A leucine on a short helix of bacterial glycerate kinase offers a hydrophobic foothold in a site otherwise rich in acidic and polar side chains. The starting design, a 64-residue minibinder, laid two of its three helices across this site. All structures and binding effects described here were computed, so each outcome is a prediction, not a measurement.

Target sequence: MNVLLIPDAFKDSLSSAEVAQAMKKGILEVHPNAEIYHITASDGGEGFLESVINYLPDAEKVYCDTVDPLGRPHRAAYLIDAARKDAYIELARASGLELLKAEERNPMRTSTKGTGIQIAHAIEQGMNTIYLGIGGSATNDAATGIASALGFEFLDEIGNTLEPSGQALTLIDSVKKSNVADDISFYAINDVLNPLYGPEGAAFTYAKQKGASQTEIESLEEGLQNISRVMKNATGKDYAQLPGAGAAGGTAYGLKAFLGAQFISGVSFLLQLAKFKELIKSKSIDVILTGEGCIDSQTAYGKLVSGVALESRPLNVPVVAVCGKLNLNPEEVRSLGLLAADQLFRPDQPEGYSYTHASELITERTRELIKLI

Starting binder: MTVDELRDEFFAKYNKLTDKDEKLALVEEYYQRAYNMLTTQPEEADEIYGVMYIATMLIRALKQ

Folding the sequences together gives this model.
């Protein structure tokens, strides 16, 4: 029997490596001759580029002279895989909130231009594919800064070129497209589902924590509606309601609308880096074991278990899960694409028992689950 | 000239006009003057964008 382990950490209890060891013990108690393979999931404490290096140790760090969110001189690193012509760029390295002192933070004034300069640099280095991790942004400019650095021009009602920023969004009347990035494949990696605008959109959900006042939030909201209207008029396409379009102050929207980017989840991205599909085929994997601290229907998107189940479905490999607590009935478990799932929690156990005895309980649950294969 | 003086002059002239084409020409003139001030008076940028915003809304309303 060939088994693949892809557990997450059980927060405040066990690391992902400790969960994997407990699973391995349970499997070998039932199938002593099992071949066990392991993909290490991220522990969640590292940045996007650090996570990429964990899966791609041959990736090269490249430094780029660029600008920060306020347009000041800045130098930031990104990663390349020269053999594949892939670049990995973290939005927060040039356009991140933590680059700014608290009093400087205002998404009306900031732009993603510095990240656009990194993208242009990667294109000049001969890269064909660009993966963008878009967490931690200081901006609400719908990636107009990125597009501008790639040769796009955003024009006002009079025909002047506007310098991209959150506050410039409402003034935009038309766009002149650039062809600099026409042959480049773009991927935006993030795990939020917010639309571009509306009560759950980028401005109302995130702009306050980036430093916007209530009046400024309303102005940014109007600006996001305006750029969506301008792009719909120019292209006939409306991506404003696309799940995740509001990520990073609308950066995901702009990557899609200006550059044709595809959205992928963090889990799907990391499984791709780990060569998950290739491993399953080359090792003839019979079953996948995964797990995390809690599985419920409201937080399943972007979680490891749901991502593993989704990515394994076309490969016809059964997936079983062990979790700390399972808030799903059996029909909901099957709807996620799992053959079975079990939890460490039992209502008749002492308080905190599943945390303090997690390793032995994971072994026990794994032993029972693996018997179903 | 300060941005406040520009704005006050703009509104005073605008409120005296009734013809849509004359209003539109005035609004485009004051928008352009505010836009040029972003280069010459960048320390007043927030107030300049305020004038540009109001002018943009008036242009859009007049073209309807």
């Amino acid at each position: 029997m060939n088994v693949l382990l892809i557990p997450d950490a059980f927060k405040d209890s066990l690391s992902s490596a400790e969960v994997a060891q407990a699973m391995k013990k349970g499997i070998l108690e039932v199938h002593p001759n099992a071949e066990i393979y392991h993909i290490t999931a991220s522990d969640g404490g590292e940045g996007f580029l650090e996570s990429v290096i964990n899966y791609l140790p041959d990736a090269e760090k490249v430094y780029c002279d660029t600008v920060d969110p306020l347009g000041r001189p800045h130098r930031a690193a990104y990663l390349i895989d020269a053999a594949r012509k892939d670049a990995y760029i973290e939005l927060a390295r040039a356009s991140g909130l933590e680059l700014l002192k608290a009093e400087e933070r205002n998404p009306m004034r900031t732009s993603t231009k510095g990240t656009g300069i990194q993208i242009a640099h990667a294109i000049e280095q001969g890269m064909n594919t660009i993966y963008l991790g878009i967490g931690g942004s200081a901006t609400n400019d719908a990636a107009t800064g990125i597009a501008s650095a790639l040769g796009f021009e955003f024009l006002d009602e009079i025909g002047n070129t506007l310098e991209p920023s959150g506050q410039a969004l409402t003034l935009i009347d038309s766009v002149k497209k650039s062809n600099v990035a026409d042959d480049i494949s773009f991927y935006a990696i993030n795990d939020v589902l917010n639309p571009l605008y509306g009560p759950e959109g980028a401005a109302f959900t995130y702009a306050k924590q980036k430093g916007a006042s209530q009046t400024e939030i309303e102005s940014l909201e109007e600006g996001l509606q305006n750029i969506s209207r301008v792009m719909k008029n120019a292209t006939g396409k409306d991506y404003a309601q696309l799940p995740g379009a509001g990520a990073a102050g609308g950066t995901a929207y702009g990557l899609k609308a200006f550059l044709g980017a595809q959205f992928i989840s963090g889990v799907s991205f990391l499984l791709q880096l780990a060569k998950f599909k290739e491993l399953i085929k080359s090792k003839s994997i019979d079953v996948i074991l995964t797990g995390e601290g809690c599985i419920d229907s409201q937080t399943a998107y972007g979680k490891l278990v749901s991502g593993v189940a989704l990515e394994s479905r076309p490969l016809n490999v059964p997936v079983v899960a062990v979790c700390g607590k399972l808030n799903l009935n059996p029909e909901e478990v099957r709807s996620l694409g799992l053959l079975a799932a079990d939890q460490l929690f039992r209502p008749d156990q002492p308080e905190g028992y599943s945390y303090t005895h997690a390793s032995e309980l994971i072994t026990e649950r794994t032993r029972e689950l693996i018997k179903l294969i | 000239m300060t941005v406040d003086e520009l704005r006050d002059e703009f509104f005073a002239k605008y409120n005296k006009l009734t013809d849509k084409d004359e209003k539109l020409a005035l609004v485009e003139e004051y928008y352009q003057r505010a836009y040029n001030m972003l280069t010459t008076q960048p320390e007043e940028a927030d107030e300049i964008y305020g004038v540009m915003y109001i002018a943009t809304m008036l242009i859009r309303a007049l073209k309807q």

The binder's second helix faced the target's loop from Asp156 to Thr161. Its third helix crossed that leucine, Leu171, and reached the target's Arg109, Glu157 and Glu222. Each step mutated the best design so far and was judged against it.

## Step 1: Ile59Met

Ile59Met, in the binder's third helix, was predicted to be advantageous. Isoleucine had packed against the target's Glu157, and methionine kept that contact while adding Ile158. The longer, unbranched side chain probably reached more hydrophobic surface. The mutation was carried forward.

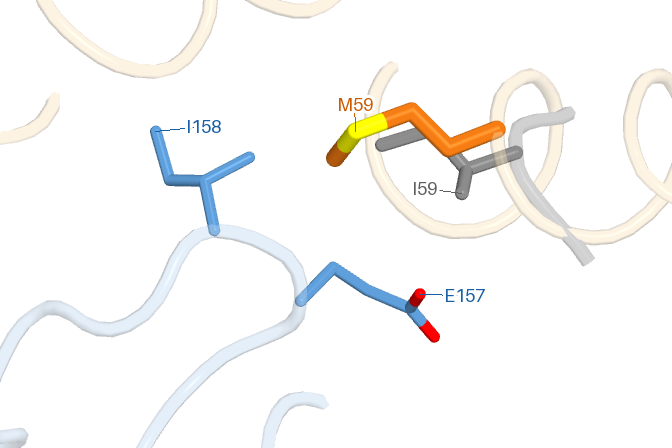
Ile59Met beside Glu157 and Ile158, with the old side chain gray, the new one orange and target residues blue. These views use one predicted model apiece and draw its polar contacts as dashes; the text goes by what most predictions agree on, which may be fewer bonds.

## Step 2: Tyr35Phe

In the second helix, Tyr35Phe was predicted to be severely damaging. Tyrosine had rested against the target's Asn160 and hydrogen-bonded to the backbone of Thr161. The variant could not be placed reliably on the target, and was dropped. Phenylalanine lacks only the hydroxyl, which suggests that the hydrogen bond mattered.

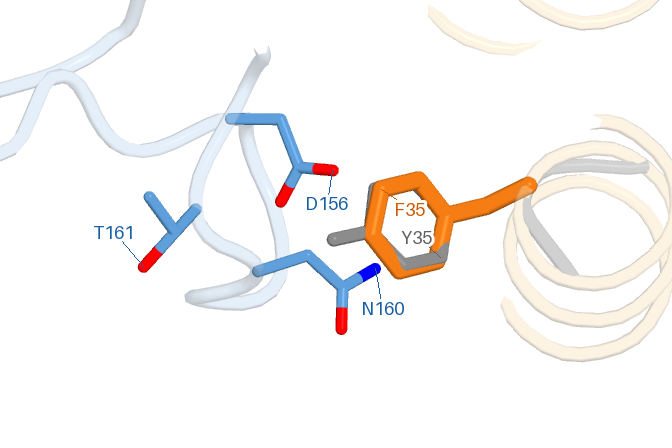
Tyr35Phe laid onto the earlier pose, near the target's Asp156, Asn160 and Thr161.

## Step 3: Tyr35Gln and Asp46Trp

Together, Tyr35Gln and Asp46Trp were predicted to be highly damaging. Glutamine can form hydrogen bonds but lacks tyrosine's ring and reach, while tryptophan removed the third helix's salt bridge to the target's Arg109. No dependable binding pose emerged, and either mutation could have been responsible. Neither was kept.

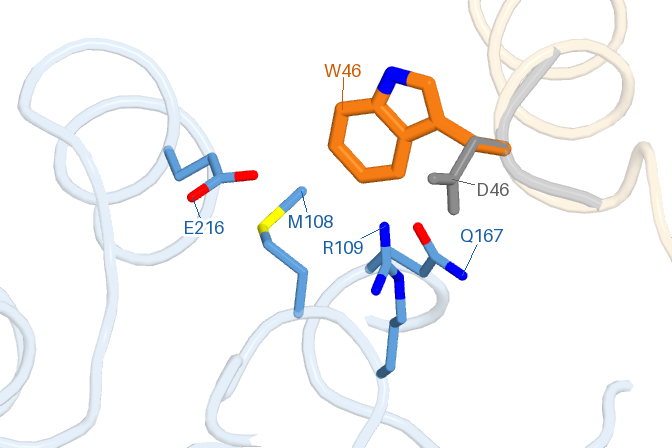
Asp46Trp laid onto the earlier pose, near the target's Met108, Arg109, Gln167 and Glu216.

## Step 4: Tyr31Asp

The prediction for Tyr31Asp was strongly damaging. This second-helix tyrosine had hydrogen-bonded to the target's Asp156 and packed against both Asp156 and Ile158. Aspartate probably lost that packing and brought negative charge toward an acidic loop, although the variant's placement was too uncertain to show this. Tyr31 stayed.

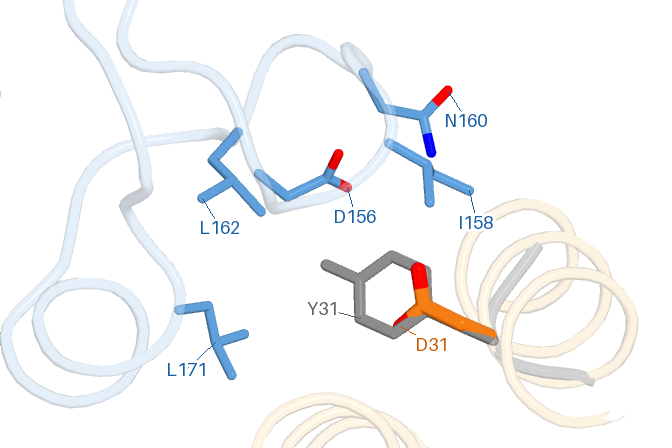
Tyr31Asp laid onto the earlier pose, near the target's Asp156, Ile158 and Asn160.

## Step 5: Tyr49Asn

Tyr49Asn, in the third helix, was predicted to be very damaging. The tyrosine had lain against the target's Gln167 and Leu171, and with asparagine the model found no convincing pose. A small polar amide is probably a poor substitute for a broad ring over leucine. The mutation was discarded.

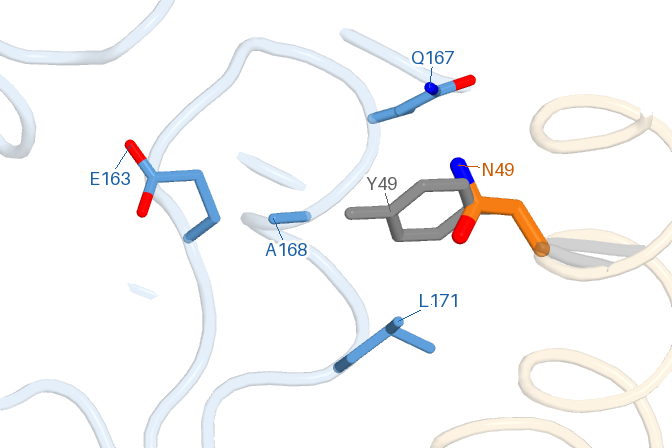
Tyr49Asn laid onto the earlier pose, near the target's Gln167, Ala168 and Leu171.

## Step 6: Tyr35Lys and Met52Val

Combining Tyr35Lys with Met52Val was predicted to be severely damaging. Lysine replaced the ring beside the target's Asn160, and valine shortened a third-helix side chain that had packed on Leu171. The pose became uncertain, and both were rejected. Losing Tyr35 might have been enough, leaving the effect of valine unknown.

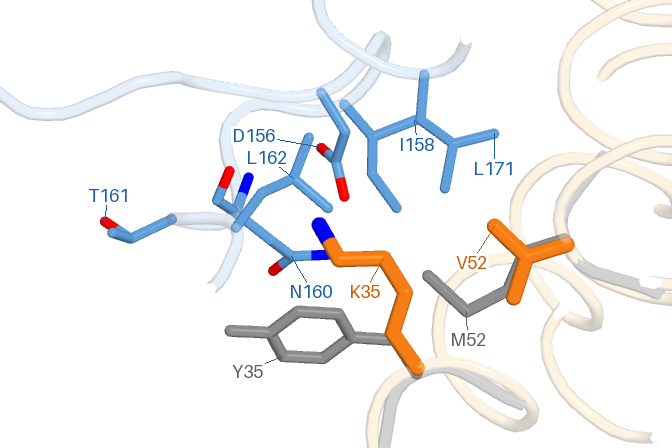
Tyr35Lys and Met52Val laid onto the earlier pose, near the target's Asn160, Thr161 and Leu171.

## Step 7: Gln32Tyr and Tyr49Asn

Gln32Tyr with Tyr49Asn gave a highly damaging prediction. In the second helix, Gln32 had touched the target's Ile158 and hydrogen-bonded to Asn160. The variant had no trustworthy pose and was set aside. Since Tyr49Asn had done comparable harm alone, this showed only that Tyr32 did not rescue it.

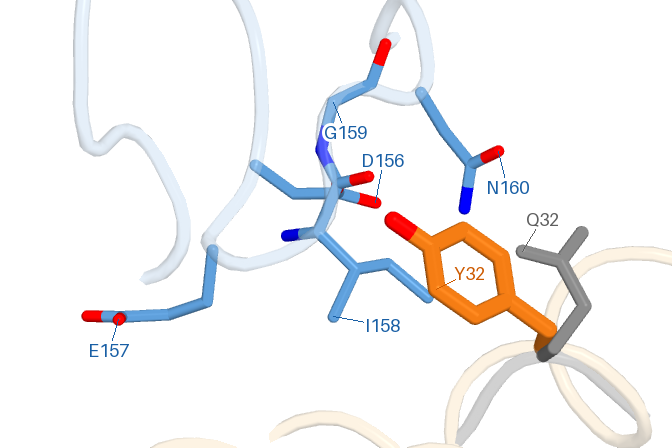
Gln32Tyr laid onto the earlier pose, beside the target's loop from Asp156 to Asn160.

## Step 8: Tyr31Ala and Tyr35Phe

The pairing of Tyr31Ala and Tyr35Phe was predicted to be strongly damaging. It removed the ring against the target's Ile158 and the groups able to hydrogen-bond to Asp156 and Thr161. No reliable complex resulted, and both tyrosines stayed. Tyr35Phe alone had been very costly, so alanine's share could not be judged.

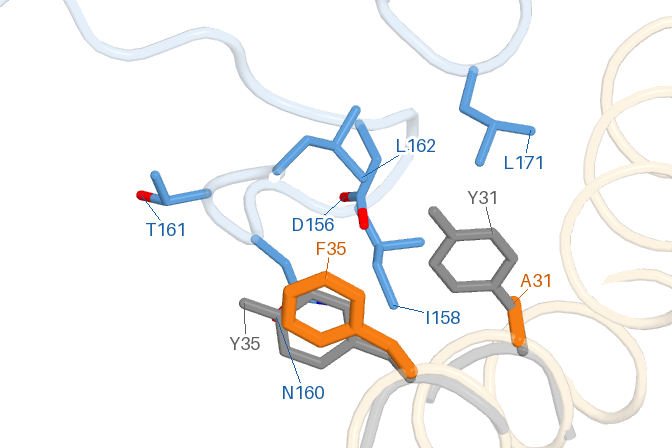
Tyr31Ala and Tyr35Phe laid onto the earlier pose, near the target's Asp156, Ile158, Asn160 and Thr161.

## Step 9: Val3Ala

Val3Ala was predicted to be tolerated, with essentially no change. Neither side chain at this first-helix position made lasting contact with the target, which fits the neutral result. The best design so far kept valine.

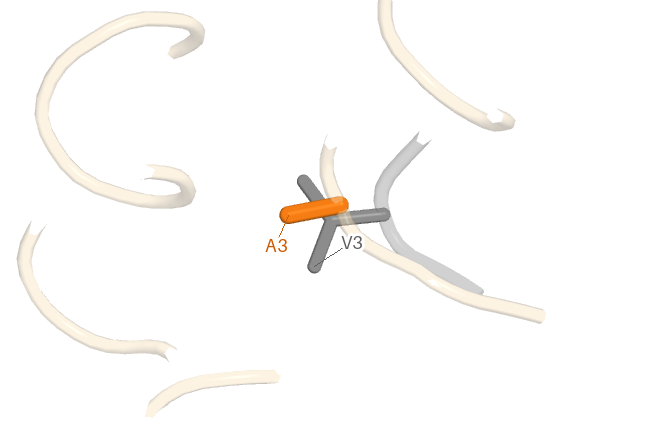
Val3Ala, with no target residue close enough to draw.

## Step 10: Thr56Leu and Arg60Met

In the third helix, Thr56Leu with Arg60Met was predicted to be severely damaging. Thr56 had only grazed the target's Glu157, Thr170 and Leu171. Arg60, despite lying near the like-charged Arg229, had formed a salt bridge with Glu157 and hydrogen bonds to the backbone of Thr170 and Ile172.

Methionine cannot replace that network, but crowding by leucine could also have contributed. With no credible pose, the two could not be separated, and both were dropped.

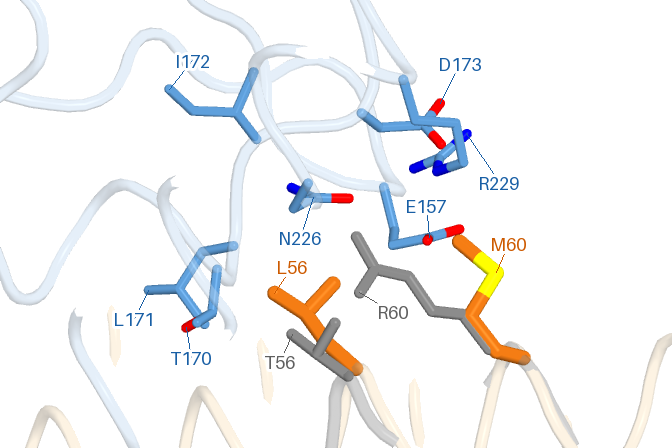
Thr56Leu and Arg60Met laid onto the earlier pose, near the target's Glu157, Thr170, Ile172 and Arg229.

## Step 11: Val51Phe

The prediction for Val51Phe was advantageous. Neither residue at this third-helix position touched the target consistently, so contacts did not explain the gain. The ring might have improved packing within the binder. Phe51 joined Met59 in the best design so far.

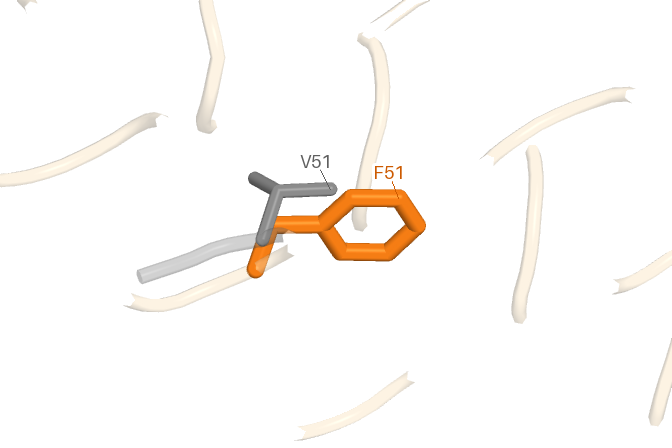
Val51Phe, with no target residue within drawing range.

## Step 12: Tyr49Phe and Tyr53Met

Made together in the third helix, Tyr49Phe and Tyr53Met were predicted to be tolerated. Phe49 kept the packing on the target's Gln167 and Leu171 and added Ala168, suggesting that the ring mattered more here than the hydroxyl. Met53 still touched Thr170 but lost tyrosine's packing and hydrogen bond with Glu222. A gain and a loss may have cancelled, and the pair was not adopted.

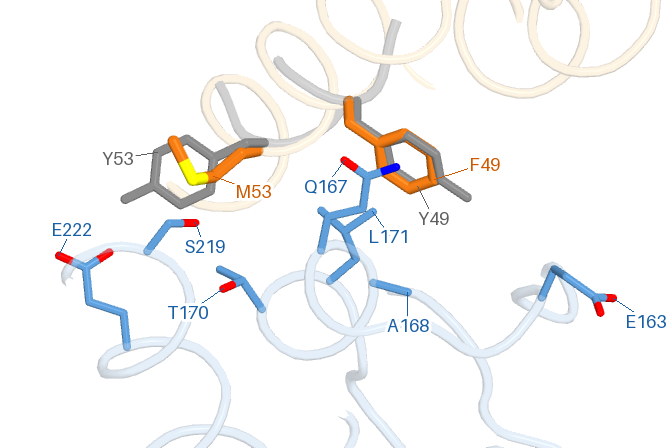
Tyr49Phe and Tyr53Met near the target's Gln167, Ala168, Thr170, Leu171 and Glu222.

## Step 13: Tyr53Thr and Met57Arg

Tyr53Thr with Met57Arg was predicted to be advantageous. Thr53 gave up tyrosine's contacts with the target's Glu222 and only brushed Thr170 and Leu171. One helical turn along, Arg57 formed a salt bridge with Glu222, which methionine had scarcely reached. The binder's Tyr49 also picked up contact with Ala168.

The smaller threonine may have made room for a charged partner better suited to the glutamate, but neither mutation was tested alone. Both were carried forward.

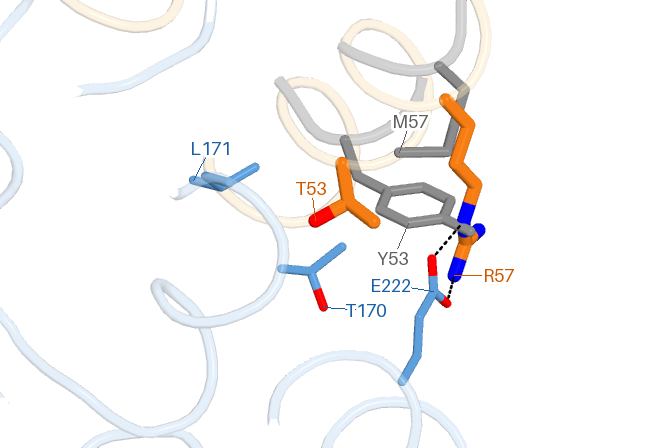
Tyr53Thr and Met57Arg near the target's Thr170, Leu171 and Glu222.

## Step 14: Asn15Glu and Asp21Glu

Jointly, Asn15Glu and Asp21Glu were predicted to be advantageous. These positions, in the first and second helices respectively, had no persistent target contacts before or after, so the interface offered no explanation. Glutamate favors helices more than asparagine or aspartate does, and may have steadied the fold. Both were kept.

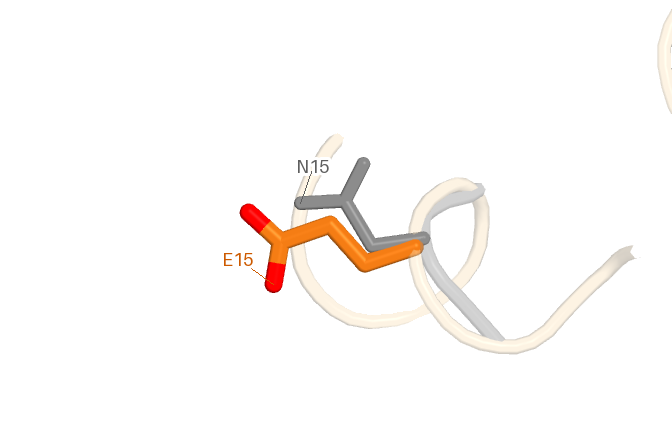
Asn15Glu, with no target residue near enough to show.

## Step 15: Glu28Leu and Asp46Tyr

Glu28Leu with Asp46Tyr was predicted to be tolerated, bringing no clear gain. In the second helix, Leu28 packed on the target's Ile158 as glutamate had. Tyr46 traded the salt bridge with Arg109 for packing on Met108, Arg109 and Gln167, a backbone hydrogen bond with Gln167, and a hydrogen bond to Glu216. More contacts did not make a better design, and neither mutation was retained.

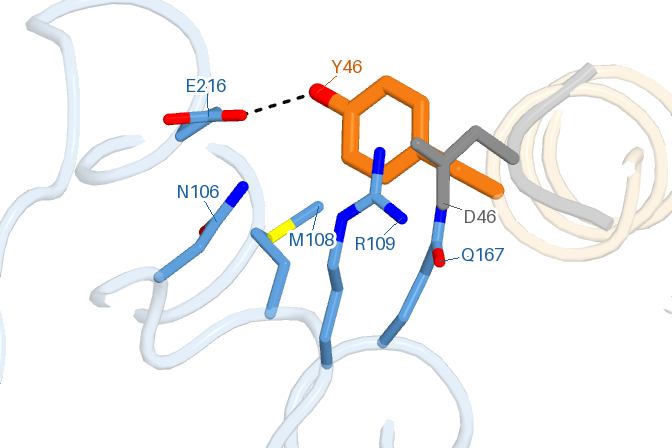
Asp46Tyr near the target's Met108, Arg109, Gln167 and Glu216.

## Step 16: Asp46Asn

On its own, Asp46Asn was predicted to be tolerated, leaving the design about level. The neutral amide lost the salt bridge and only lightly touched the target's Arg109 and Gln167. That charge pair therefore seemed to contribute little, perhaps because water competed for it. Asp46 stayed.

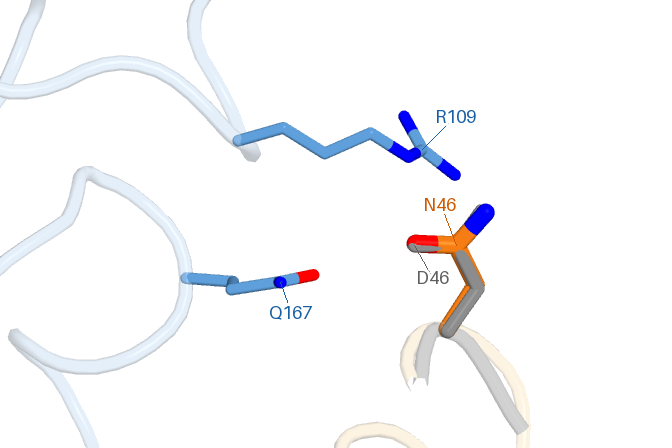
Asp46Asn beside the target's Arg109 and Gln167.

## The resulting design

The best design overall came from step 14 and carried Asn15Glu, Asp21Glu, Val51Phe, Tyr53Thr, Met57Arg and Ile59Met. It was predicted to be far better than the start, with a confidently modeled interface.

Final binder: MTVDELRDEFFAKYEKLTDKEEKLALVEEYYQRAYNMLTTQPEEADEIYGFMTIATRLMRALKQ

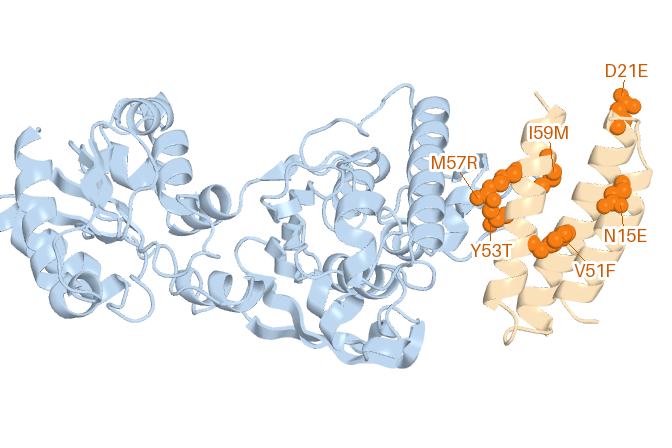
The whole final complex, with the target pale blue, the binder pale orange and the side chains that differ from the start as orange spheres.

## What this target wants from a binder

Along the binder's second helix, the predictions favored tyrosines at 31 and 35, combining packing with hydrogen bonds to the target's Asp156 and Thr161 backbone. Over the target's Leu171, they favored an aromatic ring at binder position 49, flanked by Met52 and Thr56, though those two were never varied alone.

The favored design met the target's acids with positive charge: Arg60 and Lys63 at Glu157, and Arg57, introduced with a small Thr53, at Glu222. Methionine was preferred to isoleucine at 59. Binder positions 28 and 46 appeared more permissive, while Phe51 and the Glu15 and Glu21 pair helped without steady target contact.

The predictions argued against aspartate at 31, asparagine at 49, replacing Tyr35 even with phenylalanine, and exchanging Thr56 and Arg60 together for larger or equally long hydrophobic side chains such as leucine and methionine.